Scientist: The target is a BTB domain-containing protein from Panagrolaimus.

Target sequence: MLFGAWAKKEPIPITAHSYNDFKEFLTFLYLGKCKIDMDNVMAIVDLAESYNVQLLKDKCDQFLTHTDPTPENVFKICETLKIYSLQNALDNLYEYITINAVILLKNQSFLEVKKDVLMDIVKLERLVIKEEDLFDSESLKFFY

Starting minibinder: NDYREWAILLIQANRTKNLAERKRLRKRLARLAEKIAKEALEQGGDDEDEEMADAFLEIAEEVVAEVEAEEAEEAEAQ

Folding the sequences together gives this model.
């Protein structure tokens, strides 16, 4: 309905959701606790980034490591995580991409992946080929 | 678009068990990576695009060196 900010999927009363998100942010600042869920995590990340609260950003990063991606959405999630420098969650999704690479390269979503994420995937894929070369010389370590 | 094709070839080459097919794919991979890097440098005007093109060129050079080493080993085996 409105502009592409992730808090604007439809005409939601701005005060209701923005207030709740900001309330959770303030709760973290005063009490060191914040209720994080899939509905509010990106708003809380944006607030933590805007106010330079690294500890809260790290908590959001840890929460996002439990995200279950799909072939249709994994690349867009990676792009967002990269923008906010949420590296632990991003590395987790990169592992998912490496494991499922053959299936994912056939998915329409791969056609639209941004160059910076694509380059990370390429670098990771180069690492996989080097480990296969080592496996052939050692013969018995089989973790792929 | 060319970057995506390159990534597809890389994944396919990594996951192919047939040595002759892998070698052929790796040669094509190297040539395409060099084409992408060259074209990106010719079109790019900002530092970010140039950095990405340099990264692809570095990977392409690695793959070409690996292929040449494999060909040298085959020649010595004869």
């Amino acid at each position: 309905m409105l502009f592409g900010a992730w808090a604007k999927k439809e005409p939601i009363p701005i005060t209701a959701h923005s207030y709740n998100d900001f309330k959770e942010f303030l709760t973290f600042l005063y009490l060191g606790k914040c209720k994080i869920d899939m509905d509010n995590v990106m708003a809380i990340v944006d607030l933590a980034e805007s106010y330079n609260v690294q500890l809260l950003k790290d908590k959001c990063d840890q929460f996002l490591t439990h995200t279950d991606p799909t072939p249709e959405n994994v690349f867009k999630i990676c792009e967002t995580l990269k923008i906010y420098s949420l590296q632990n969650a991003l590395d987790n999704l990169y592992e998912y991409i490496t494991i499922n690479a053959v299936i994912l390269l056939k998915n329409q979503s791969f056609l639209e992946v941004k160059k910076d994420v694509l380059m990370d995937i390429v670098k990771l894929e180069r690492l996989v080929i080097k480990e296969e070369d080592l496996f052939d010389s050692e013969s018995l370590k089989f973790f792929y | 678009n060319d970057y995506r094709e390159w990534a597809i070839l890389l994944i396919q080459a990594n996951r192919t068990k047939n040595l002759a097919e892998r070698k052929r794919l790796r040669k094509r991979l190297a040539r395409l990576a060099e084409k992408i890097a060259k074209e990106a440098l010719e079109q790019g005007g900002d530092d970010e695009d140039e950095e990405m093109a340099d990264a692809f060129l570095e990977i392409a050079e690695e793959v070409v060196a690996e292929v040449e080493a494999e060909e040298a080993e085959e020649a010595e085996a004869q």

Colleague: Every structure and outcome here is predicted, and none rests on a binding measurement.

Scientist: The first mutant takes the binder's isoleucine 11 to valine. What happens?

Colleague: The predicted effect is strongly negative. Ile11, in helix 1, lies against the target's Ala101, Leu105 and Glu125, whereas the mutant has no reliable bound arrangement. Valine is just one carbon shorter, which suggests that this spot needs isoleucine's full reach.

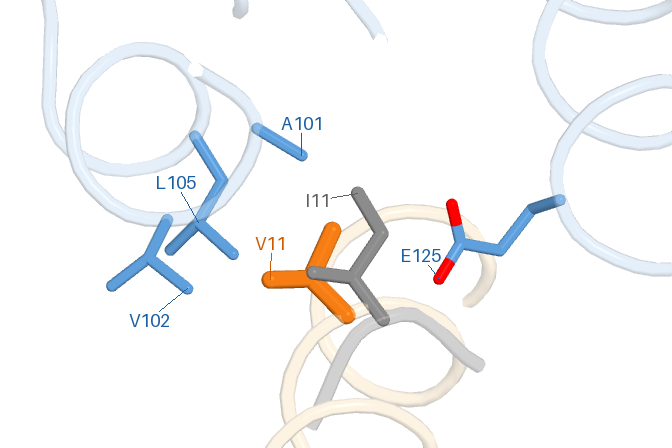
Isoleucine 11 to valine, overlaid on the earlier pose near Ala101, Leu105 and Glu125, with the old side chain gray, the new one orange and target residues blue. Here and below, any dashes link polar atoms that lie close in one sampled model; the description keeps to bonds found in a majority of the models.

Scientist: What about alanine 7 to valine, in the same helix?

Colleague: It comes out far behind in the prediction. Ala7 rests on the target's Leu118, and with valine the binder cannot be placed with any certainty. The helix may sit too close to the target for a branched side chain.

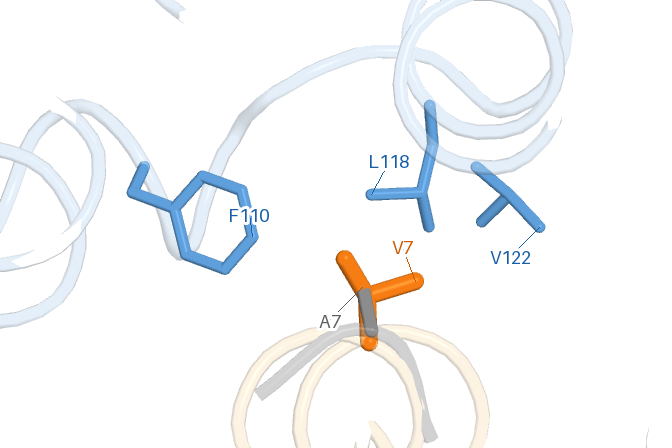
Alanine 7 to valine, with the target's Phe110, Leu118 and Val122.

Scientist: And alanine 7 to phenylalanine, together with asparagine 14 to methionine?

Colleague: The pair has a large negative predicted effect, leaving no dependable pose. A ring could crowd Leu118, and methionine cannot reproduce Asn14's hydrogen bonds to the target's Glu125. Either swap could be responsible.

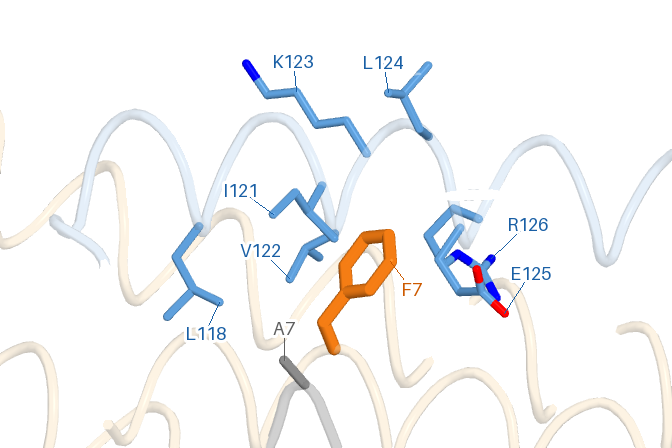
Alanine 7 to phenylalanine, overlaid on the earlier pose near the target's Leu118, Val122 and Glu125.

Scientist: How does alanine 7 to methionine do alone?

Colleague: This mutant also falls far behind in the prediction. Methionine is flexible and unbranched, yet the docking becomes uncertain here too. I infer that the space beside Leu118 is limited by size, whatever the shape.

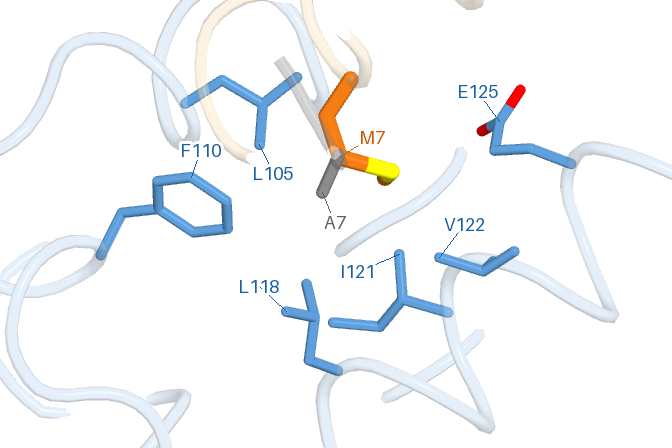
Alanine 7 to methionine, with the target's Phe110, Leu118 and Val122.

Scientist: What does asparagine 14 to glutamine do?

Colleague: Its predicted effect is sharply negative. Asn14 touches the target's Ile129 and hydrogen-bonds to Glu125, including its backbone. Glutamine offers the same amide one carbon farther out, but yields no trustworthy complex, so the amide's exact placement probably matters.

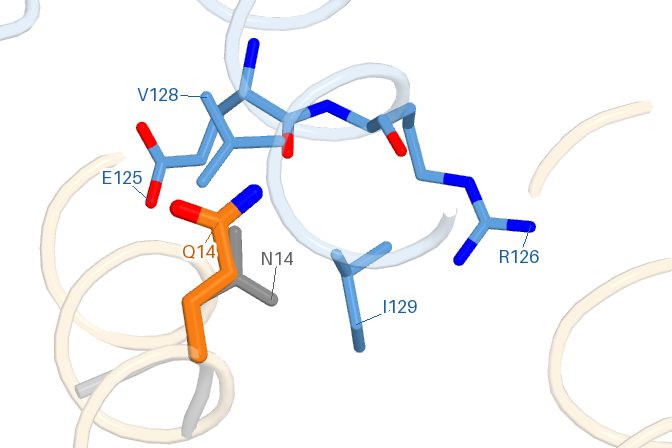
Asparagine 14 to glutamine, overlaid on the earlier pose near the target's Glu125, Arg126 and Ile129.

Scientist: Suppose we take isoleucine 11 to arginine.

Colleague: That comes out far behind in the prediction, with no settled pose. Arginine could in principle pair with Glu125, but it brings a long, charged group to the nonpolar Ala101 and Leu105. Taken with valine, this suggests that the site needs both a hydrophobic side chain and a close fit.

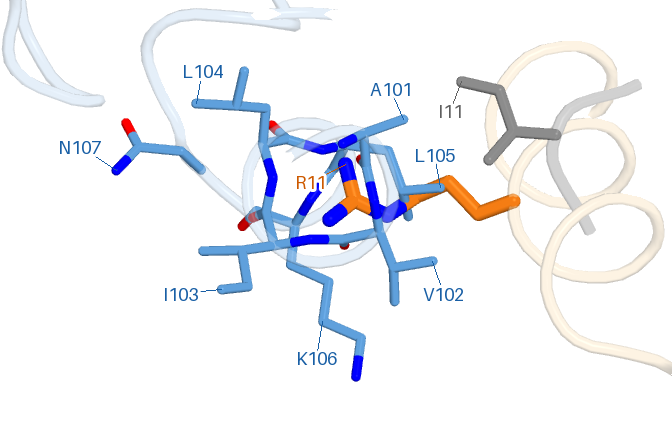
Isoleucine 11 to arginine, overlaid on the earlier pose near the target's Ala101, Val102 and Leu105.

Scientist: What about arginine 4 to histidine, near the start of helix 1?

Colleague: The predicted effect is positive, and this mutant becomes the working design. Arg4 simply leaned on the target's Leu111. His4 keeps that contact, reaches Leu118 and hydrogen-bonds to the backbone of Leu111 and Val113. The binder's Ala7 also gains contact with Phe110. A compact polar ring seems well suited to a place where exposed backbone borders nonpolar side chains.

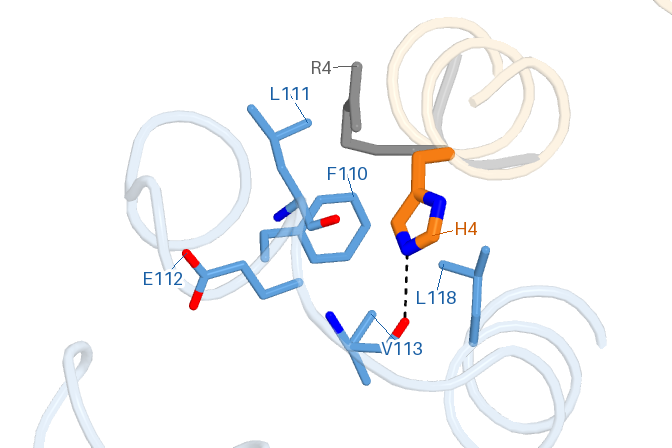
Arginine 4 to histidine, with the target's Leu111, Val113 and Leu118.

Scientist: Building on His4, how does leucine 10 to phenylalanine fare?

Colleague: The prediction is essentially unchanged, so Leu10 stays. Both side chains lie against the target's Val122, Glu125 and Arg126, and the ring also reaches Ile129. However, the binder's Ile11 loses Ala101, and its Glu66 loses a salt bridge to Arg126. The gain and the losses may cancel.

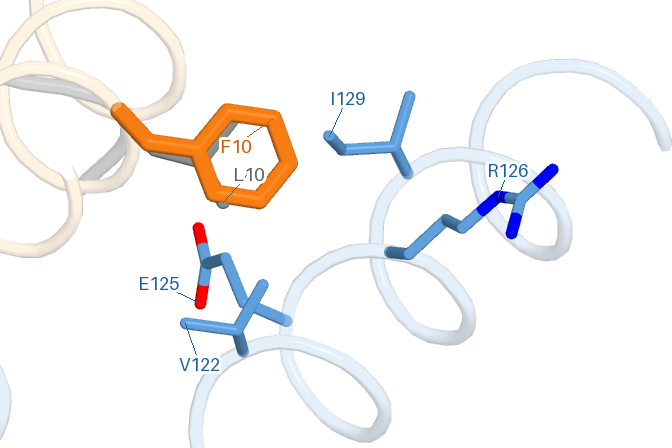
Leucine 10 to phenylalanine, with the target's Val122, Glu125, Arg126 and Ile129.

Scientist: And asparagine 14 to serine?

Colleague: The prediction puts it far behind the working design, without a credible pose. Serine can form hydrogen bonds, but it is probably too short to bond with Glu125 and touch Ile129 as Asn14 does.

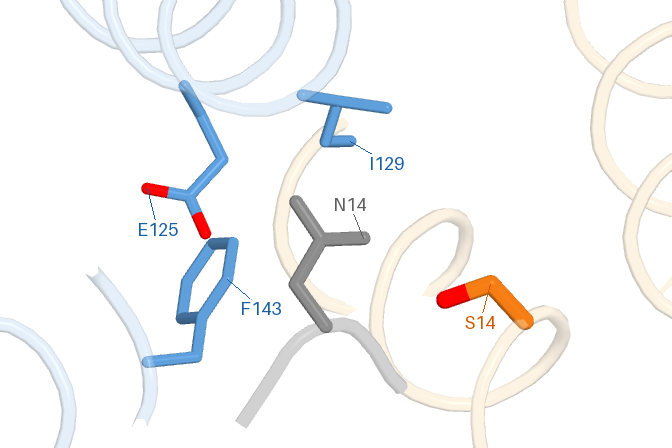
Asparagine 14 to serine, overlaid on the earlier pose near the target's Glu125 and Ile129.

Scientist: What happens with arginine 15 to lysine?

Colleague: The predicted effect is strongly negative. Arg15 forms a salt bridge with the target's Glu125, lies along Val102 and hydrogen-bonds to the backbone of Thr98. Lysine keeps the charge, yet the binder's placement becomes uncertain. Arginine's broad guanidinium group can probably serve several partners at once in a way that a single amine cannot.

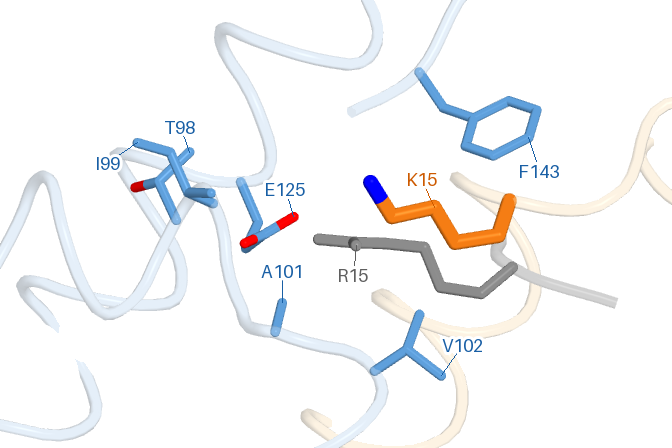
Arginine 15 to lysine, with the target's Thr98, Val102 and Glu125.

Scientist: How about asparagine 14 to leucine?

Colleague: It lands far behind in the prediction, again with no reliable docking. Leucine is close to asparagine in shape, but its side chain cannot hydrogen-bond to Glu125. With glutamine and serine, that points to a need for a polar group at just the right distance.

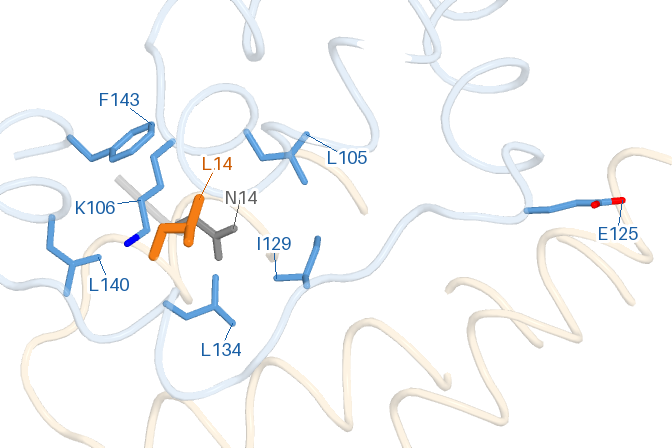
Asparagine 14 to leucine, with target residues including Glu125 and Ile129.

Scientist: The next mutant combines isoleucine 8 to glutamine with aspartate 49 to serine.

Colleague: Together they have a large negative predicted effect, and no clear complex emerges. In the working design, Ile8 covers the target's Leu105 and Phe110, while Asp49 in helix 3 pairs with Lys115. One swap makes a hydrophobic contact polar and the other removes a charge, and their effects cannot be separated.

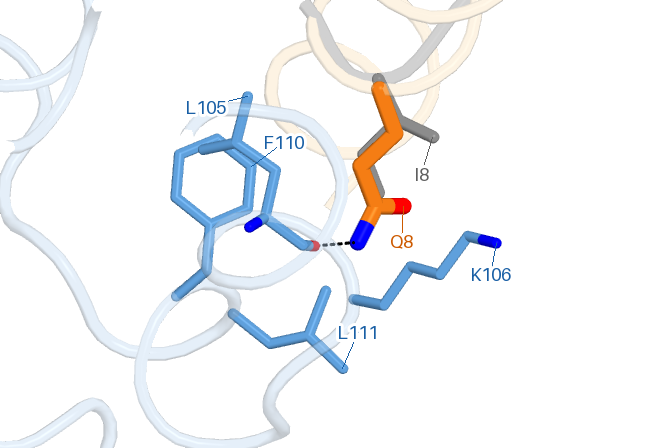
Isoleucine 8 to glutamine, with the target's Leu105, Phe110 and Leu111.

Scientist: What about alanine 75 to glutamate, near the end of helix 3?

Colleague: The predicted effect is neutral, and the swap is not kept. Neither residue makes lasting contact with the target. Elsewhere, the binder's Phe56 picks up Leu118 and Val122, and its Ile59 picks up Lys123, so added contacts do not always improve a design.

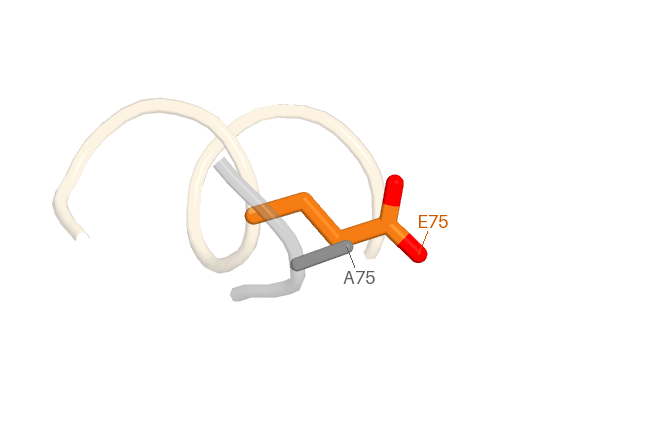
Alanine 75 to glutamate, with the old binder overlaid on the new pose and no target residue near enough to draw.

Scientist: And glutamate 66 to arginine?

Colleague: That one comes out behind in the prediction. Glu66, in helix 3, forms a salt bridge with the target's Arg126. Arg66 instead pairs with Asp133 and touches Ile129. The binder's Glu58 gains a bridge to Arg126 and Phe56 meets Val122, but Leu10 loses its contact with Arg126. The new partners apparently do not make up for disturbing the arrangement around that arginine.

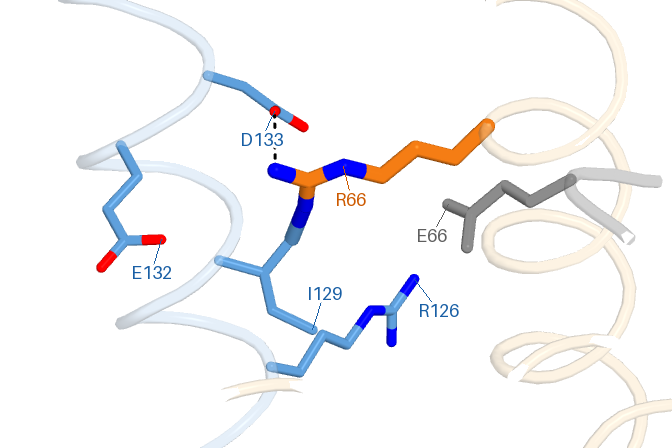
Glutamate 66 to arginine, with the target's Arg126, Ile129 and Asp133.

Scientist: What do tyrosine 3 to phenylalanine and aspartate 49 to tyrosine do together?

Colleague: Their predicted effect is heavily negative, with the pose left in doubt. Tyr3 only grazes the target's Leu118, and the swap removes its hydroxyl. Tyrosine at 49 gives up the charge that paired with Lys115. Both mutants lacking Asp49 fare badly, which hints at a role for it, but each carries another swap.

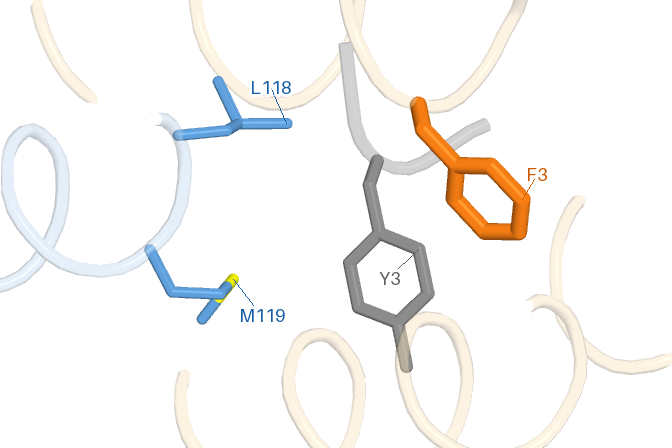
Tyrosine 3 to phenylalanine, with the target's Leu118 and Met119.

Scientist: How about arginine 15 to valine with glutamate 66 to aspartate?

Colleague: This mutant comes out far behind in the prediction and has no convincing pose. Valine cannot make Arg15's polar links to Thr98 and Glu125, and the shorter aspartate may struggle to reach Arg126. The lysine result makes losing Arg15 a plausible cause, though aspartate's share is unknown.

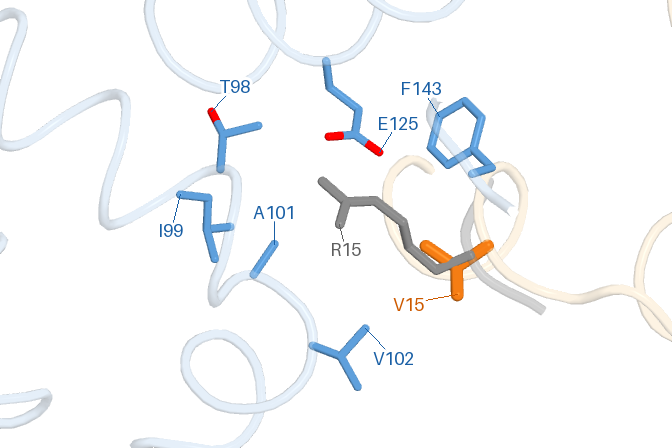
Arginine 15 to valine, overlaid on the earlier pose near the target's Thr98, Val102 and Glu125.

Scientist: Now take glutamate 34 to lysine and leucine 41 to glutamate, both in helix 2.

Colleague: The pair comes out ahead in the prediction, and both swaps join His4 in the working design. Neither position touches the target consistently, before or after. The binder's Ile59 gains contact with Lys123, but that also happened in the neutral Glu75 mutant. The contacts do not explain this gain, and neither swap can take the credit alone.

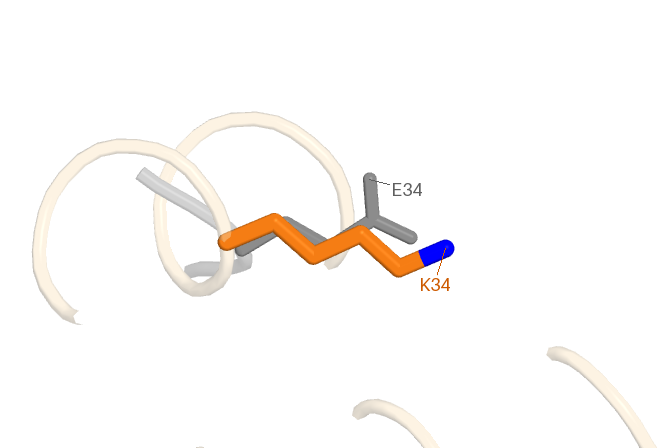
Glutamate 34 to lysine, with no target residue near enough to draw.

Scientist: From there, what does valine 63 to alanine do?

Colleague: The predicted effect is negative, so Val63 stays. It sits in helix 3 against the target's Arg126, and alanine loses that contact. Arginine has a nonpolar stem as well as a charged tip, and valine probably helps by supporting the stem.

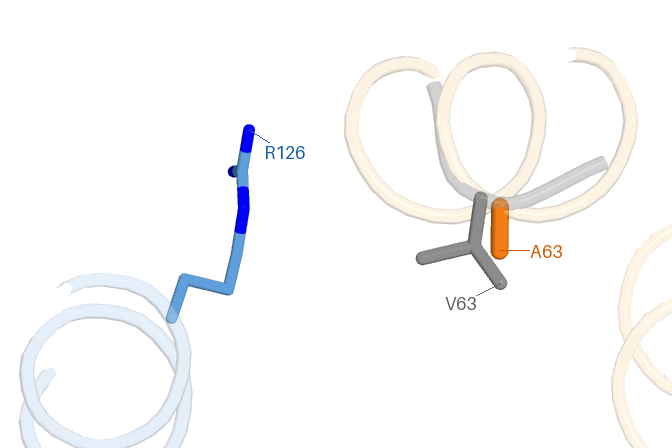
Valine 63 to alanine, with the target's Arg126.

Scientist: And alanine 55 to glutamate?

Colleague: It comes out ahead in the prediction and is kept. Ala55, in helix 3, only brushed the target's Met119. Glu55 lies alongside Lys123 and forms a salt bridge with it. The binder's Trp6 loses Val122 and its Ile59 loses Lys123, but the new charge pair appears to outweigh those losses.

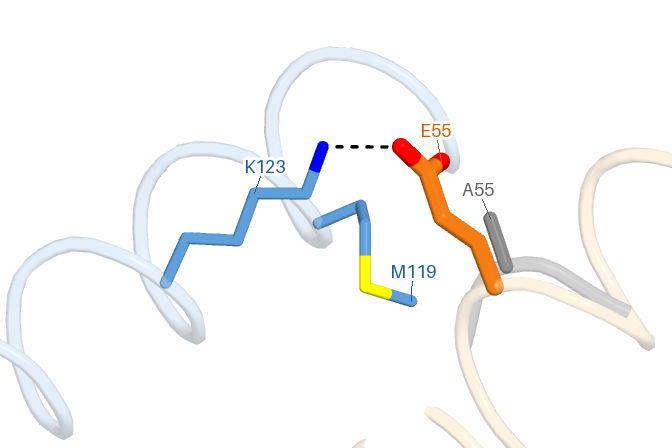
Alanine 55 to glutamate, with the target's Met119 and Lys123.

Scientist: Which design is best overall?

Colleague: That last one, carrying His4, Lys34, Glu41 and Glu55. It comes out far ahead of the starting design in the prediction, with a confidently modelled interface.

Final sequence: NDYHEWAILLIQANRTKNLAERKRLRKRLARLAKKIAKEAEEQGGDDEDEEMADEFLEIAEEVVAEVEAEEAEEAEAQ

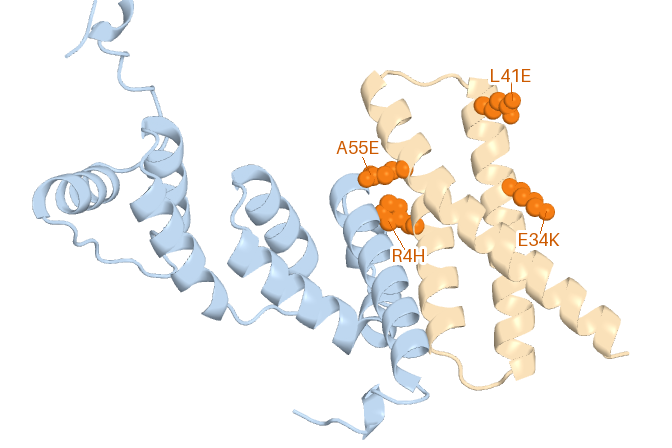
The final complex, with the target pale blue, the binder pale orange and the side chains that differ from the start as orange spheres.

Scientist: So what does this target want from a binder?

Colleague: The predictions favor a closely fitted helix 1. That means histidine at 4 for the target's backbone at Leu111 and Val113, a small alanine at 7 against Phe110 and Leu118, and isoleucine at 11 against Ala101 and Leu105. Ile8 and Leu10 extend the hydrophobic face, and position 10 tolerates phenylalanine without benefit. Around the target's Glu125, the preference is for asparagine at 14 and arginine at 15.

On helix 3, they favor acidic side chains facing the target's basic ones: Glu55 for Lys123, and Glu66, accompanied by Glu62, for Arg126. Val63 adds nonpolar support at Arg126, while Met52, Phe56 and Ile59 cover the target's Met119 and Val122, although those binder positions were never varied.

The predictions argue against enlarging position 7, shortening or charging 11, trimming 63 and reversing the charge at 66. They also argue against replacing Asn14 or Arg15, even with a close chemical relative.